# Fitting a nanobody to a haloacid dehalogenase-like hydrolase

The surface covered by this nanobody, on a haloacid dehalogenase-like hydrolase from Rhodospirillales, was a largely hydrophobic helical patch flanked by loops rich in acidic residues. Every structure here was computed, and every judgment of binding rests on a prediction rather than a measurement.

Target sequence: METSPLSDPAPRTRLTPPLLPTLSPDSPVSGPAAAAPPVCGPSGVAFFDFDGTLIHGDSLPMFVGEVIGRRRAALALADAIRSAMHRHVRGRGPGCDFPGSVKAIYLKRTLRGLPVADALAAAERMIPRVRWHQPMLEVLKEHRRQGRRVVVATGALDLYMPALLRGLEVDDLLATGMEVVDGKLTGRLSTANCVRLDKAERVTAWIAGNGPVAATWGYGNHPSDLPMLALMHKGEVIRIRRRSNRR

Starting nanobody: EVQLVESGGGLVQPGGSLTLSCAASGFRGIILKMAWYRQAPGKKRELVAGILSTGITEYMDSVKGRFTISRDNAKNSVYLQMNSLRAEDTAVYYCAASTRYSGLLGPPFDYWGQGTLVTVSS

Co-folded model of the target and the binder:
């Protein structure tokens, strides 16, 4: 099974002292004696897609399965596909892509009205069901060992991604946000869907706000991540299998 | 409108206890992490304790074992139970929240309360 990605002592999470605005952290350094080691310039950053890259399969139906049951989640997905197809054939699609239309219908039909606390509990129940792509986890750990920042950029939801990232040393998450009103999900997004061109835009903004960076690596799938991967100094397409991934 | 409202501050003798509360309202997204900061006169604001939506917690070293942070996701509230208080714990305590994931101790926090004063004095 997956071993924790780190055995390293340094969760960064530490107890860093005051965090506003963040700058350099912490304790180790003004260490006496040591003249600060020379800074070799800004470290690089690695961007990882999640579904079909860090995990096998698709996280959203898994999450919905924890909310309403796996059978109902599967039926709702089929219904969303049928509804999106019907709208597309009649030329009444909302101007968004077909997968985006399916997702919007699916979220509205399955998550509208869900209390946030219940969504967070469902996210916790996902954790043991995740099928990690071990070779990609090793790639992620190697970037960490080499001092690079790690960012996950995904169409998956901010509702459940933090639970799934527990135990990974991920510095930032660029995810699809869900709208909340009065403690309940509306079923609508609070951000653009973080895929394709919108994901590339989010990555570009991240680099601009967190630079300078010495180099960028990207890992994602074909074709949806090609815009993000085109921004990278070293982009890699990961061959993925569908939800019924076999070994 | 987004608001963070602290309560529970006050005067307490050394060795005493207080519980701070912070209620969050008006947020349009998920509050992914919450924290307590404090600022003593003449000093920089410092992180006291943080808690993620997952329940994972972290504490500054000087409060470990004495303070406990907790949150109630249904009420969007965070609490700081402070025990064995010392004079050096005297400060204004601030509630902070973020709707962004940025690592367990990574800034930033985009939303702040107005603070509640804790005075530890004989």
């Amino acid at each position: 099974m997956e071993t924790s990605p780190l055995s390293d002592p340094a969760p960064r999470t530490r107890l860093t002292p005051p965090l506003l605005p963040t700058l350099s952290p912490d304790s180790p350094v003004s260490g006496p004696a040591a003249a600060a080691p020379p800074v070799c310039g800004p470290s690089g950053v690695a961007f990882f897609d999640f579904d079909g890259t860090l995990i096998h399969g698709d996280s959203l139906p898994m999450f919905v399965g924890e909310v309403i049951g796996r059978r109902r989640a599967a039926l709702a997905l089929a219904d969303a596909i049928r509804s999106a197809m019907h709208r597309h054939v009649r030329g009444r699609g909302p101007g968004c892509d077909f997968p985006g239309s399916v997702k919007a219908i699916y979220l509205k039909r399955t998550l509208r009205g869900l209390p946030v606390a219940d969504a967070l509990a469902a996210a916790e129940r996902m954790i043991p069901r995740v099928r990690w792509h071990q070779p990609m986890l090793e790639v992620l750990k190697e970037h960490r060992r080499q001092g690079r920042r790690v960012v996950v950029a995904t169409g998956a939801l901010d509702l459940y991604m933090p639970a799934l990232l527990r135990g990974l040393e991920v510095d930032d998450l660029l995810a699809t946000g869900m709208e909340v009103v009065d403690g309940k999900l509306t079923g609508r997004l609070s951000t653009a869907n973080c895929v394709r061109l919108d994901k590339a835009e989010r990555v570009t903004a991240w680099i601009a706000g967190n630079g300078p960076v010495a180099a960028t690596w990207g890992y994602g799938n074909h074709p949806s991540d090609l815009p993000m991967l085109a921004l990278m100094h070293k982009g890699e397409v990961i061959r993925i299998r569908r939800r019924s991934n076999r070994r | 409108e987004v608001q963070l409202v602290e309560s529970g501050g006050g005067l307490v003798q050394p060795g005493g206890s207080l519980t701070l509360s912070c209620a969050a309202s008006g947020f349009r997204g998920i509050i992914l992490k919450m924290a307590w900061y404090r600022q003593a006169p003449g000093k920089k604001r410092e992180l006291v304790a943080g808690i993620l939506s997952t329940g994972i917690t972290e504490y500054m070293d000087s409060v470990k074992g004495r303070f406990t942070i907790s949150r109630d996701n249904a009420k969007n509230s965070v609490y700081l139970q402070m025990n064995s208080l010392r004079a050096e714990d005297t400060a204004v305590y601030y509630c902070a929240a973020s709707t962004r994931y940025s690592g367990l101790l990574g800034p930033p926090f985009d939303y702040w309360g107005q603070g509640t004063l804790v005075t530890v004095s004989s």

Numbering is sequential along each chain. In the starting model, the binder's CDR1 lay against target Leu159 and Val180, CDR2 covered the helix bearing Pro162 and Arg166, and CDR3 followed Val170 to Leu173. Each round mutated the parent, meaning the best binder so far, and was judged against it.

## Round 1: L32R + P107S

Binder Leu32 in CDR1 grazed target Asp158 and Pro162, while Pro107 in CDR3 made no lasting contact. The model predicted greatly impaired binding. No reliable pose emerged, so contacts could not explain the loss or assign it to either mutation.

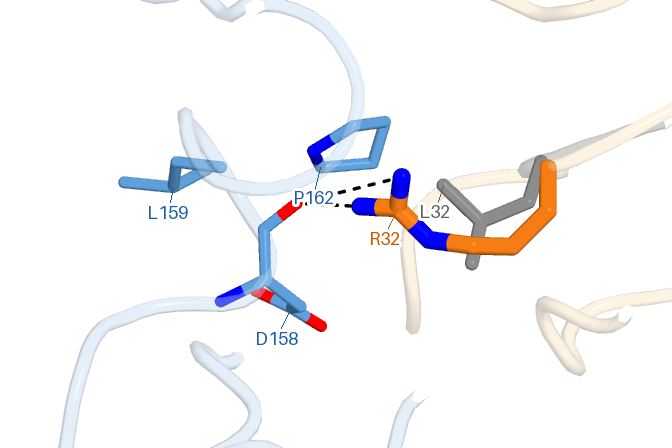
L32R near target Asp158, Leu159 and Pro162, with the old side chain gray, the new one orange and target residues blue. Only one of the repeated predictions is pictured each time, with dashes for its possible hydrogen bonds; the discussion ignores those that don't recur across predictions.

## Round 2: Y101H + L104F

In CDR3, Tyr101 rested against target Pro162, Leu165, Val170, Asp172 and Leu173, while Leu104 had no regular partner. The verdict was sharply reduced predicted binding. The binder shifted, with His101 keeping Pro162 and Leu173 and bonding to the latter's backbone, and Phe104 brushing target Leu168 and Val170. The smaller ring probably filled the patch less well, though Phe104 may have contributed.

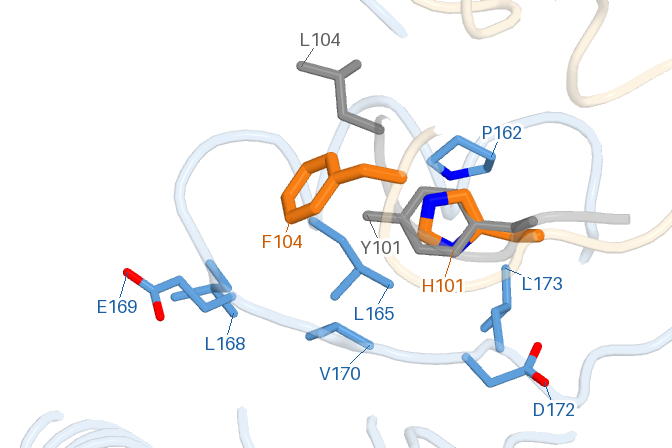
Y101H + L104F with target Pro162, Leu165, Leu168, Val170 and Leu173.

## Round 3: G103R

Gly103 in CDR3 made a backbone hydrogen bond with target Asp171. When G103R was modeled, the complex was stabilized, and the mutation was carried forward. In an adjusted pose, Arg103 kept that bond, lay along target Glu169, Val170 and Asp171, and formed a salt bridge with Asp171. Binder Arg28 also gained one with target Glu179. A long cationic side chain apparently suited this acidic loop, despite target Arg144 nearby.

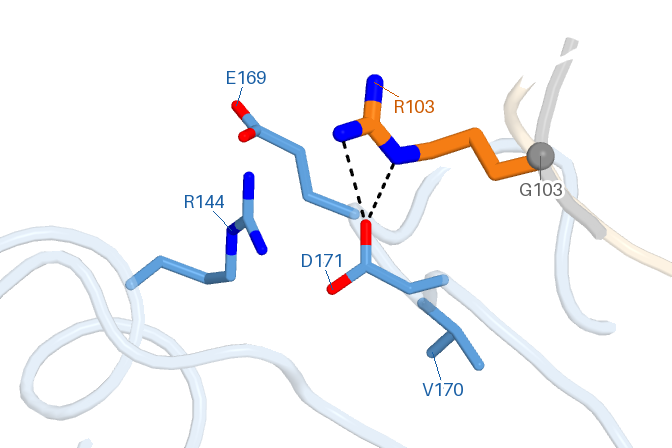
G103R with target Arg144, Glu169, Val170 and Asp171.

## Round 4: G29F + P108L

Gly29 in CDR1 skimmed target Met178 and Val180, and Pro108 in CDR3 had no persistent contact. Modeling indicated severely impaired binding. Phe29 leaned on target Ser190, while Leu108 stayed unengaged. Either mutation might have distorted its loop, but the contacts gave no clear cause.

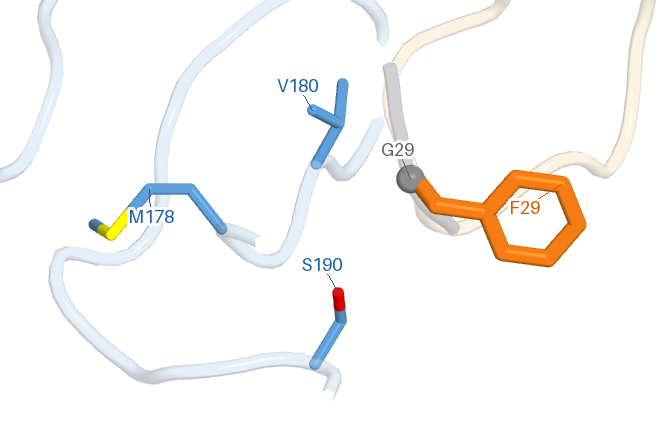
G29F with target Met178, Val180 and Ser190.

## Round 5: R103Q

Binder Arg103 lay along the target's acidic loop, paired with Asp171. The computed verdict on R103Q was reduced binding. Gln103 made only a hydrogen bond to the backbone of target Leu168, suggesting that a neutral amide could not replace arginine's charge and packing.

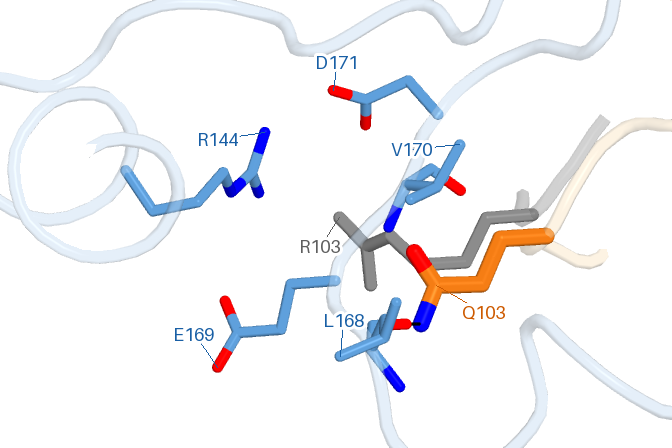
R103Q with target Leu168, Glu169, Val170 and Asp171.

## Round 6: I30S + P107L

Ile30 in CDR1 nestled among target Val116, Asp158, Leu159 and Val180, whereas binder Pro107 had no stable partner. When the pair was modeled, the complex was strongly destabilized. Ser30 only brushed target Leu159, Met178 and Val180, Leu107 grazed target Asn210, and CDR3 lost some packing as the binder moved. Removing a hydrophobic anchor was the likeliest cause, although I30S was not tested alone.

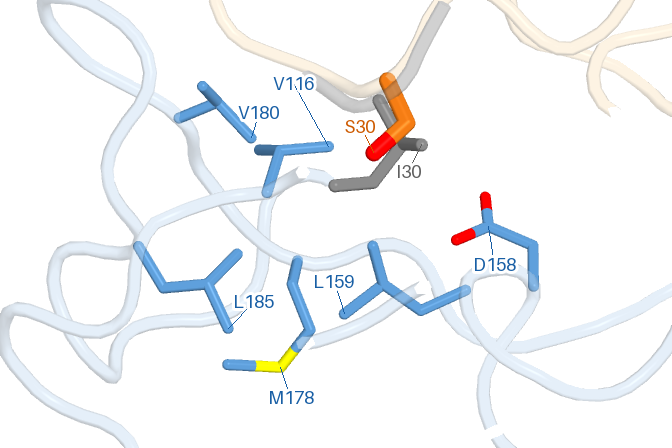
I30S with target Val116, Asp158, Leu159 and Val180.

## Round 7: G29V

Binder Gly29 lay just within reach of target Met178 and Val180. The model returned essentially unaltered binding, and the parent was retained. Val29 lightly touched both, plus Ser190. Gains and losses seemed to cancel as the pose changed: binder Ile30, for example, traded target Val180 for Leu120.

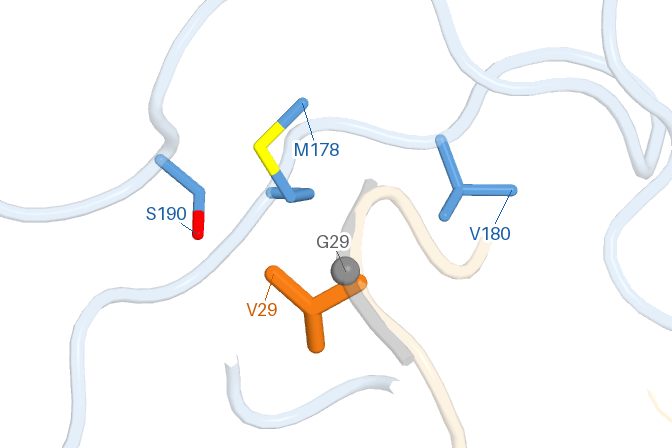
G29V with target Met178, Val180 and Ser190.

## Round 8: Y101K

The parent's Tyr101 covered target Pro162, Leu165, Asp172 and Leu173. The verdict on Y101K was far weaker predicted binding. The variant could not be placed reliably, but a flexible, charged chain was presumably a poor substitute for a ring on this mostly nonpolar patch.

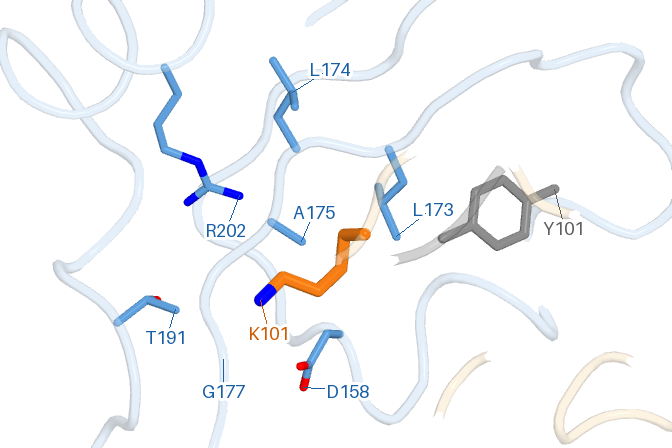
Y101K laid onto the parent's pose, with target Asp158, Leu173, Leu174 and Ala175.

## Round 9: R103E

Binder Arg103 contacted target Glu169, Val170 and Asp171, close to Arg144. When the charge reversal was modeled, the complex was greatly destabilized. The binder moved, leaving Glu103 with just a hydrogen bond to the backbone of target Gly167. Repulsion from the acidic loop would explain why glutamate fared worse than glutamine.

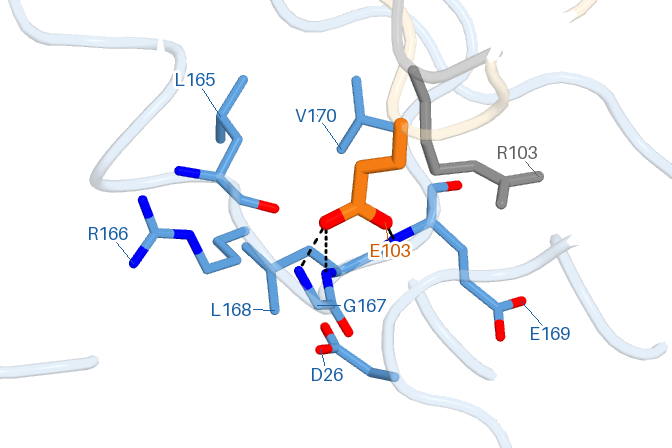
R103E with target Gly167, Leu168, Glu169 and Val170.

## Round 10: R103G + P108N

Binder Arg103 held target Asp171 through both backbone and side chain, while Pro108 made no consistent contact. The prediction was impaired binding. Neither new residue engaged the target steadily, although repositioning brought binder Ser53 onto target Leu120 and binder Asn73 onto Ala117. The loss probably reflected undoing round 3, with the share of P108N unknown.

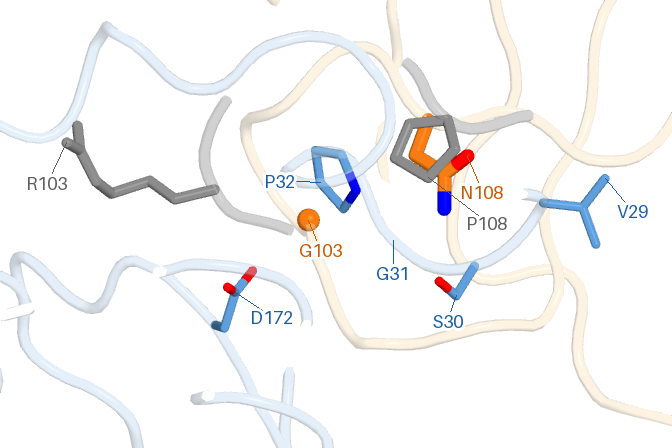
R103G + P108N, with the parent laid onto the new pose, near target Val29, Ser30, Gly31, Pro32 and Asp172.

## Round 11: R28Y + L32F

In CDR1, Arg28 paired with target Glu179 and bonded to the backbone of Val180, while Leu32 rested on target Asp158. The computed verdict was reduced binding. Tyr28 kept the backbone bond and exchanged the salt bridge for packing against target Val181, and Phe32 met target Asp158 and Pro162. The bulkier rings may have displaced the binder, since its Ile30 lost some packing and its Arg103 lost the backbone bond to Asp171.

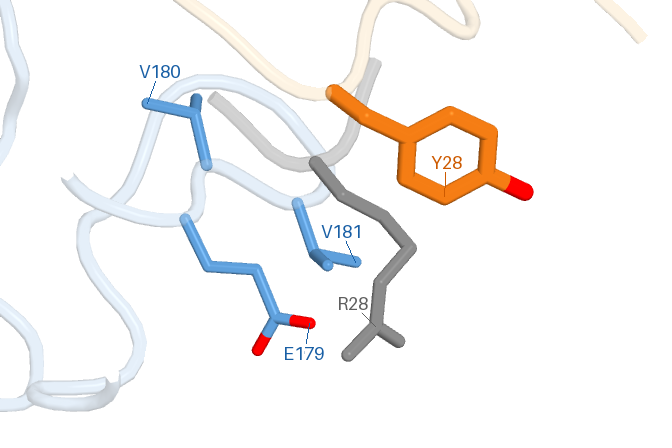
R28Y with target Glu179, Val180 and Val181.

## Round 12: S102L

Ser102 in CDR3 lightly touched target Asp171 and Asp172. When S102L was modeled, the complex was destabilized. In a shifted pose, Leu102 settled on target Pro162 and Leu173 and made a backbone bond with Asp171, while binder Tyr101 lost Pro162 and Leu165. The leucine seemed to compete with its neighbor for the same patch.

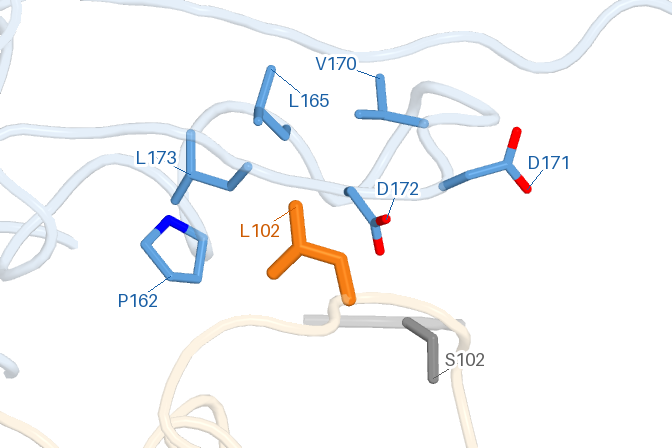
S102L, with the parent laid onto the new pose, near target Pro162, Leu165, Asp171 and Leu173.

## Round 13: T54N + L104R

Thr54 in CDR2 sat against target Pro162, and Leu104 in CDR3 had no fixed partner. The model predicted improved binding, and both mutations joined G103R in the parent. Asn54 kept the packing and hydrogen-bonded to the Pro162 backbone, while its own backbone bonded to target Arg166. As the pose adjusted, binder Arg103 moved away from target Arg144 and Glu169 and bonded to the backbone of Leu168. The new hydrogen bonds plausibly outweighed placing Arg104 near target Arg149, but neither mutation could be credited alone.

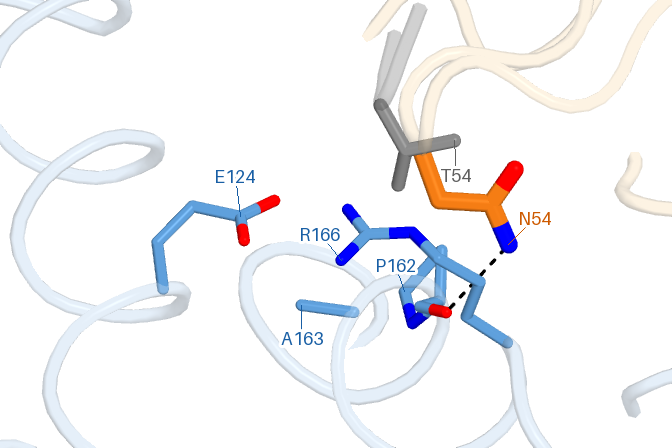
T54N with target Glu124, Pro162, Ala163 and Arg166.

## Round 14: N54D + R103G

Binder Asn54 bonded to target Pro162 and Arg166, while Arg103 engaged target Leu168, Val170 and Asp171. The verdict was weaker predicted binding. With the binder repositioned, Asp54 gained a salt bridge to Arg166 but lost Pro162, and Gly103 made only backbone bonds with Val170 and Asp171. The new charge pair apparently could not offset the combined losses.

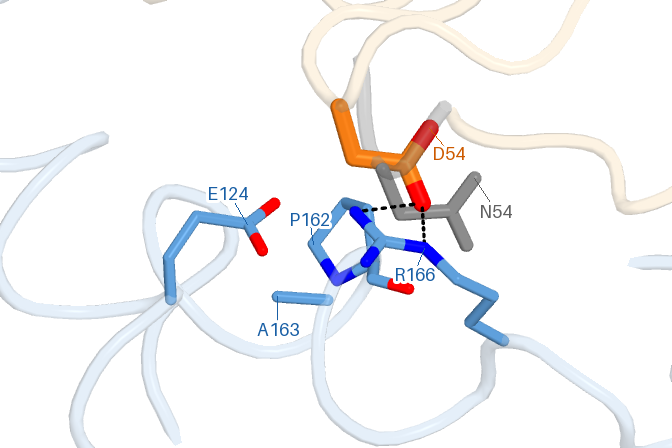
N54D with target Pro162, Ala163 and Arg166.

## Round 15: R28T + F109Y

Binder Arg28 engaged target Glu179 and the Val180 backbone, while Phe109 in CDR3 had no sustained contact. When the pair was modeled, the complex was practically unaffected, so the parent stayed. Thr28 lost the salt bridge but kept the backbone bond, and Tyr109 remained unengaged. The salt bridge therefore looked dispensable.

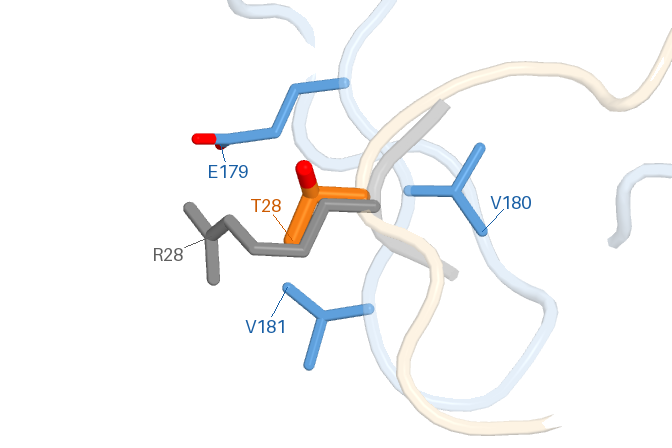
R28T with target Glu179, Val180 and Val181.

## Round 16: R28T + I31V

Binder Arg28, the partner of target Glu179 and Val180, was now mutated alongside Ile31, a CDR1 residue with no regular contact. Modeled binding was about the same, and neither mutation was kept. Thr28 again preserved the backbone bond and Val31 found no partner, supporting the idea that position 28 worked mainly through its backbone.

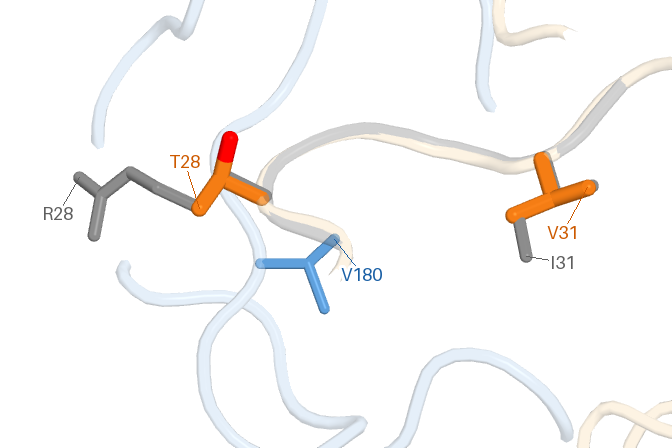
R28T + I31V, with the parent laid onto the new pose, near target Val180.

## Round 17: N54L

Binder Asn54 was hydrogen-bonded to the target helix at Pro162 and Arg166. The computed verdict on N54L was greatly reduced binding. Leu54 touched target Glu124, Pro162 and Ala163 but made neither bond. Binder Ser102 and Arg103 also lost their hydrogen bonds to target Asp172 and Leu168, respectively. Asparagine's polar contacts probably helped seat CDR3 as well as CDR2.

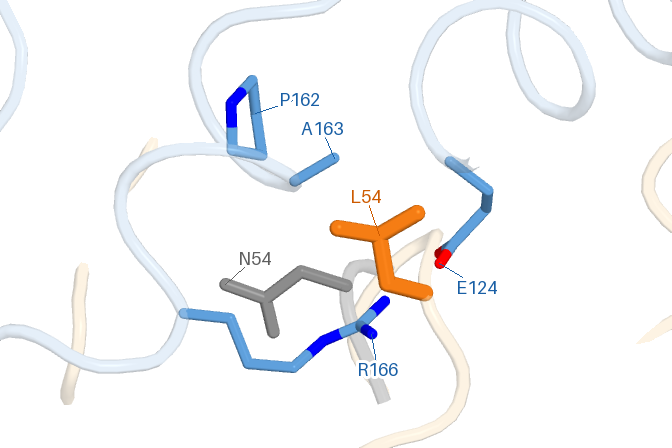
N54L with target Glu124, Pro162, Ala163 and Arg166.

## The resulting design

The best design came from round 13 and carried T54N + G103R + L104R. Its interface was modeled with confidence, and its predicted binding was far better than the starting nanobody's.

Final sequence: EVQLVESGGGLVQPGGSLTLSCAASGFRGIILKMAWYRQAPGKKRELVAGILSNGITEYMDSVKGRFTISRDNAKNSVYLQMNSLRAEDTAVYYCAASTRYSRRLGPPFDYWGQGTLVTVSS

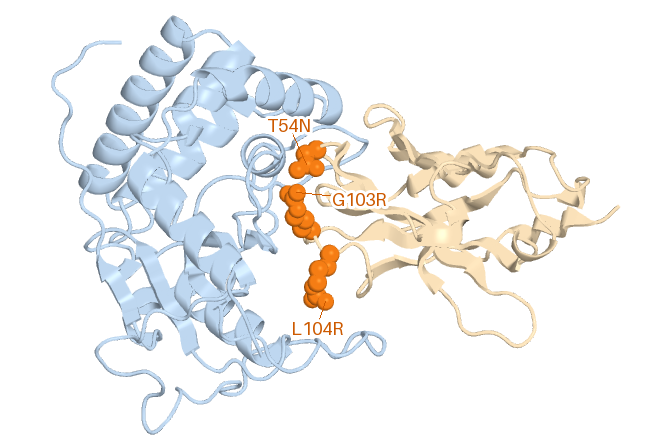
The final complex, with the target pale blue, the binder pale orange and the side chains of T54N + G103R + L104R as orange spheres.

## What this target wants

The predictions favored hydrophobic anchors supported by hydrogen bonds to the target's backbone. The apparent anchors were a branched aliphatic residue at binder position 30, against target Val116, Leu159 and Val180, and tyrosine at 101, over target Pro162 and Leu173. Position 54 did best with a small amide that could bond to the helix, and 102 with a small polar residue beside target Asp172. Arginine was preferred at 103 along the acidic loop, where it ultimately contributed packing and hydrogen bonds rather than a salt bridge. Position 28 tolerated threonine, which kept the backbone bond to target Val180.

The predictions disfavored lysine at binder position 101, leucine at 54 or 102, and neutral or especially acidic replacements at 103. Mutations of binder Pro107 or Pro108, serine at 30 and new aromatic rings in CDR1 also accompanied losses, though always alongside another mutation. Added contact at one position was of little use when it cost established contacts elsewhere.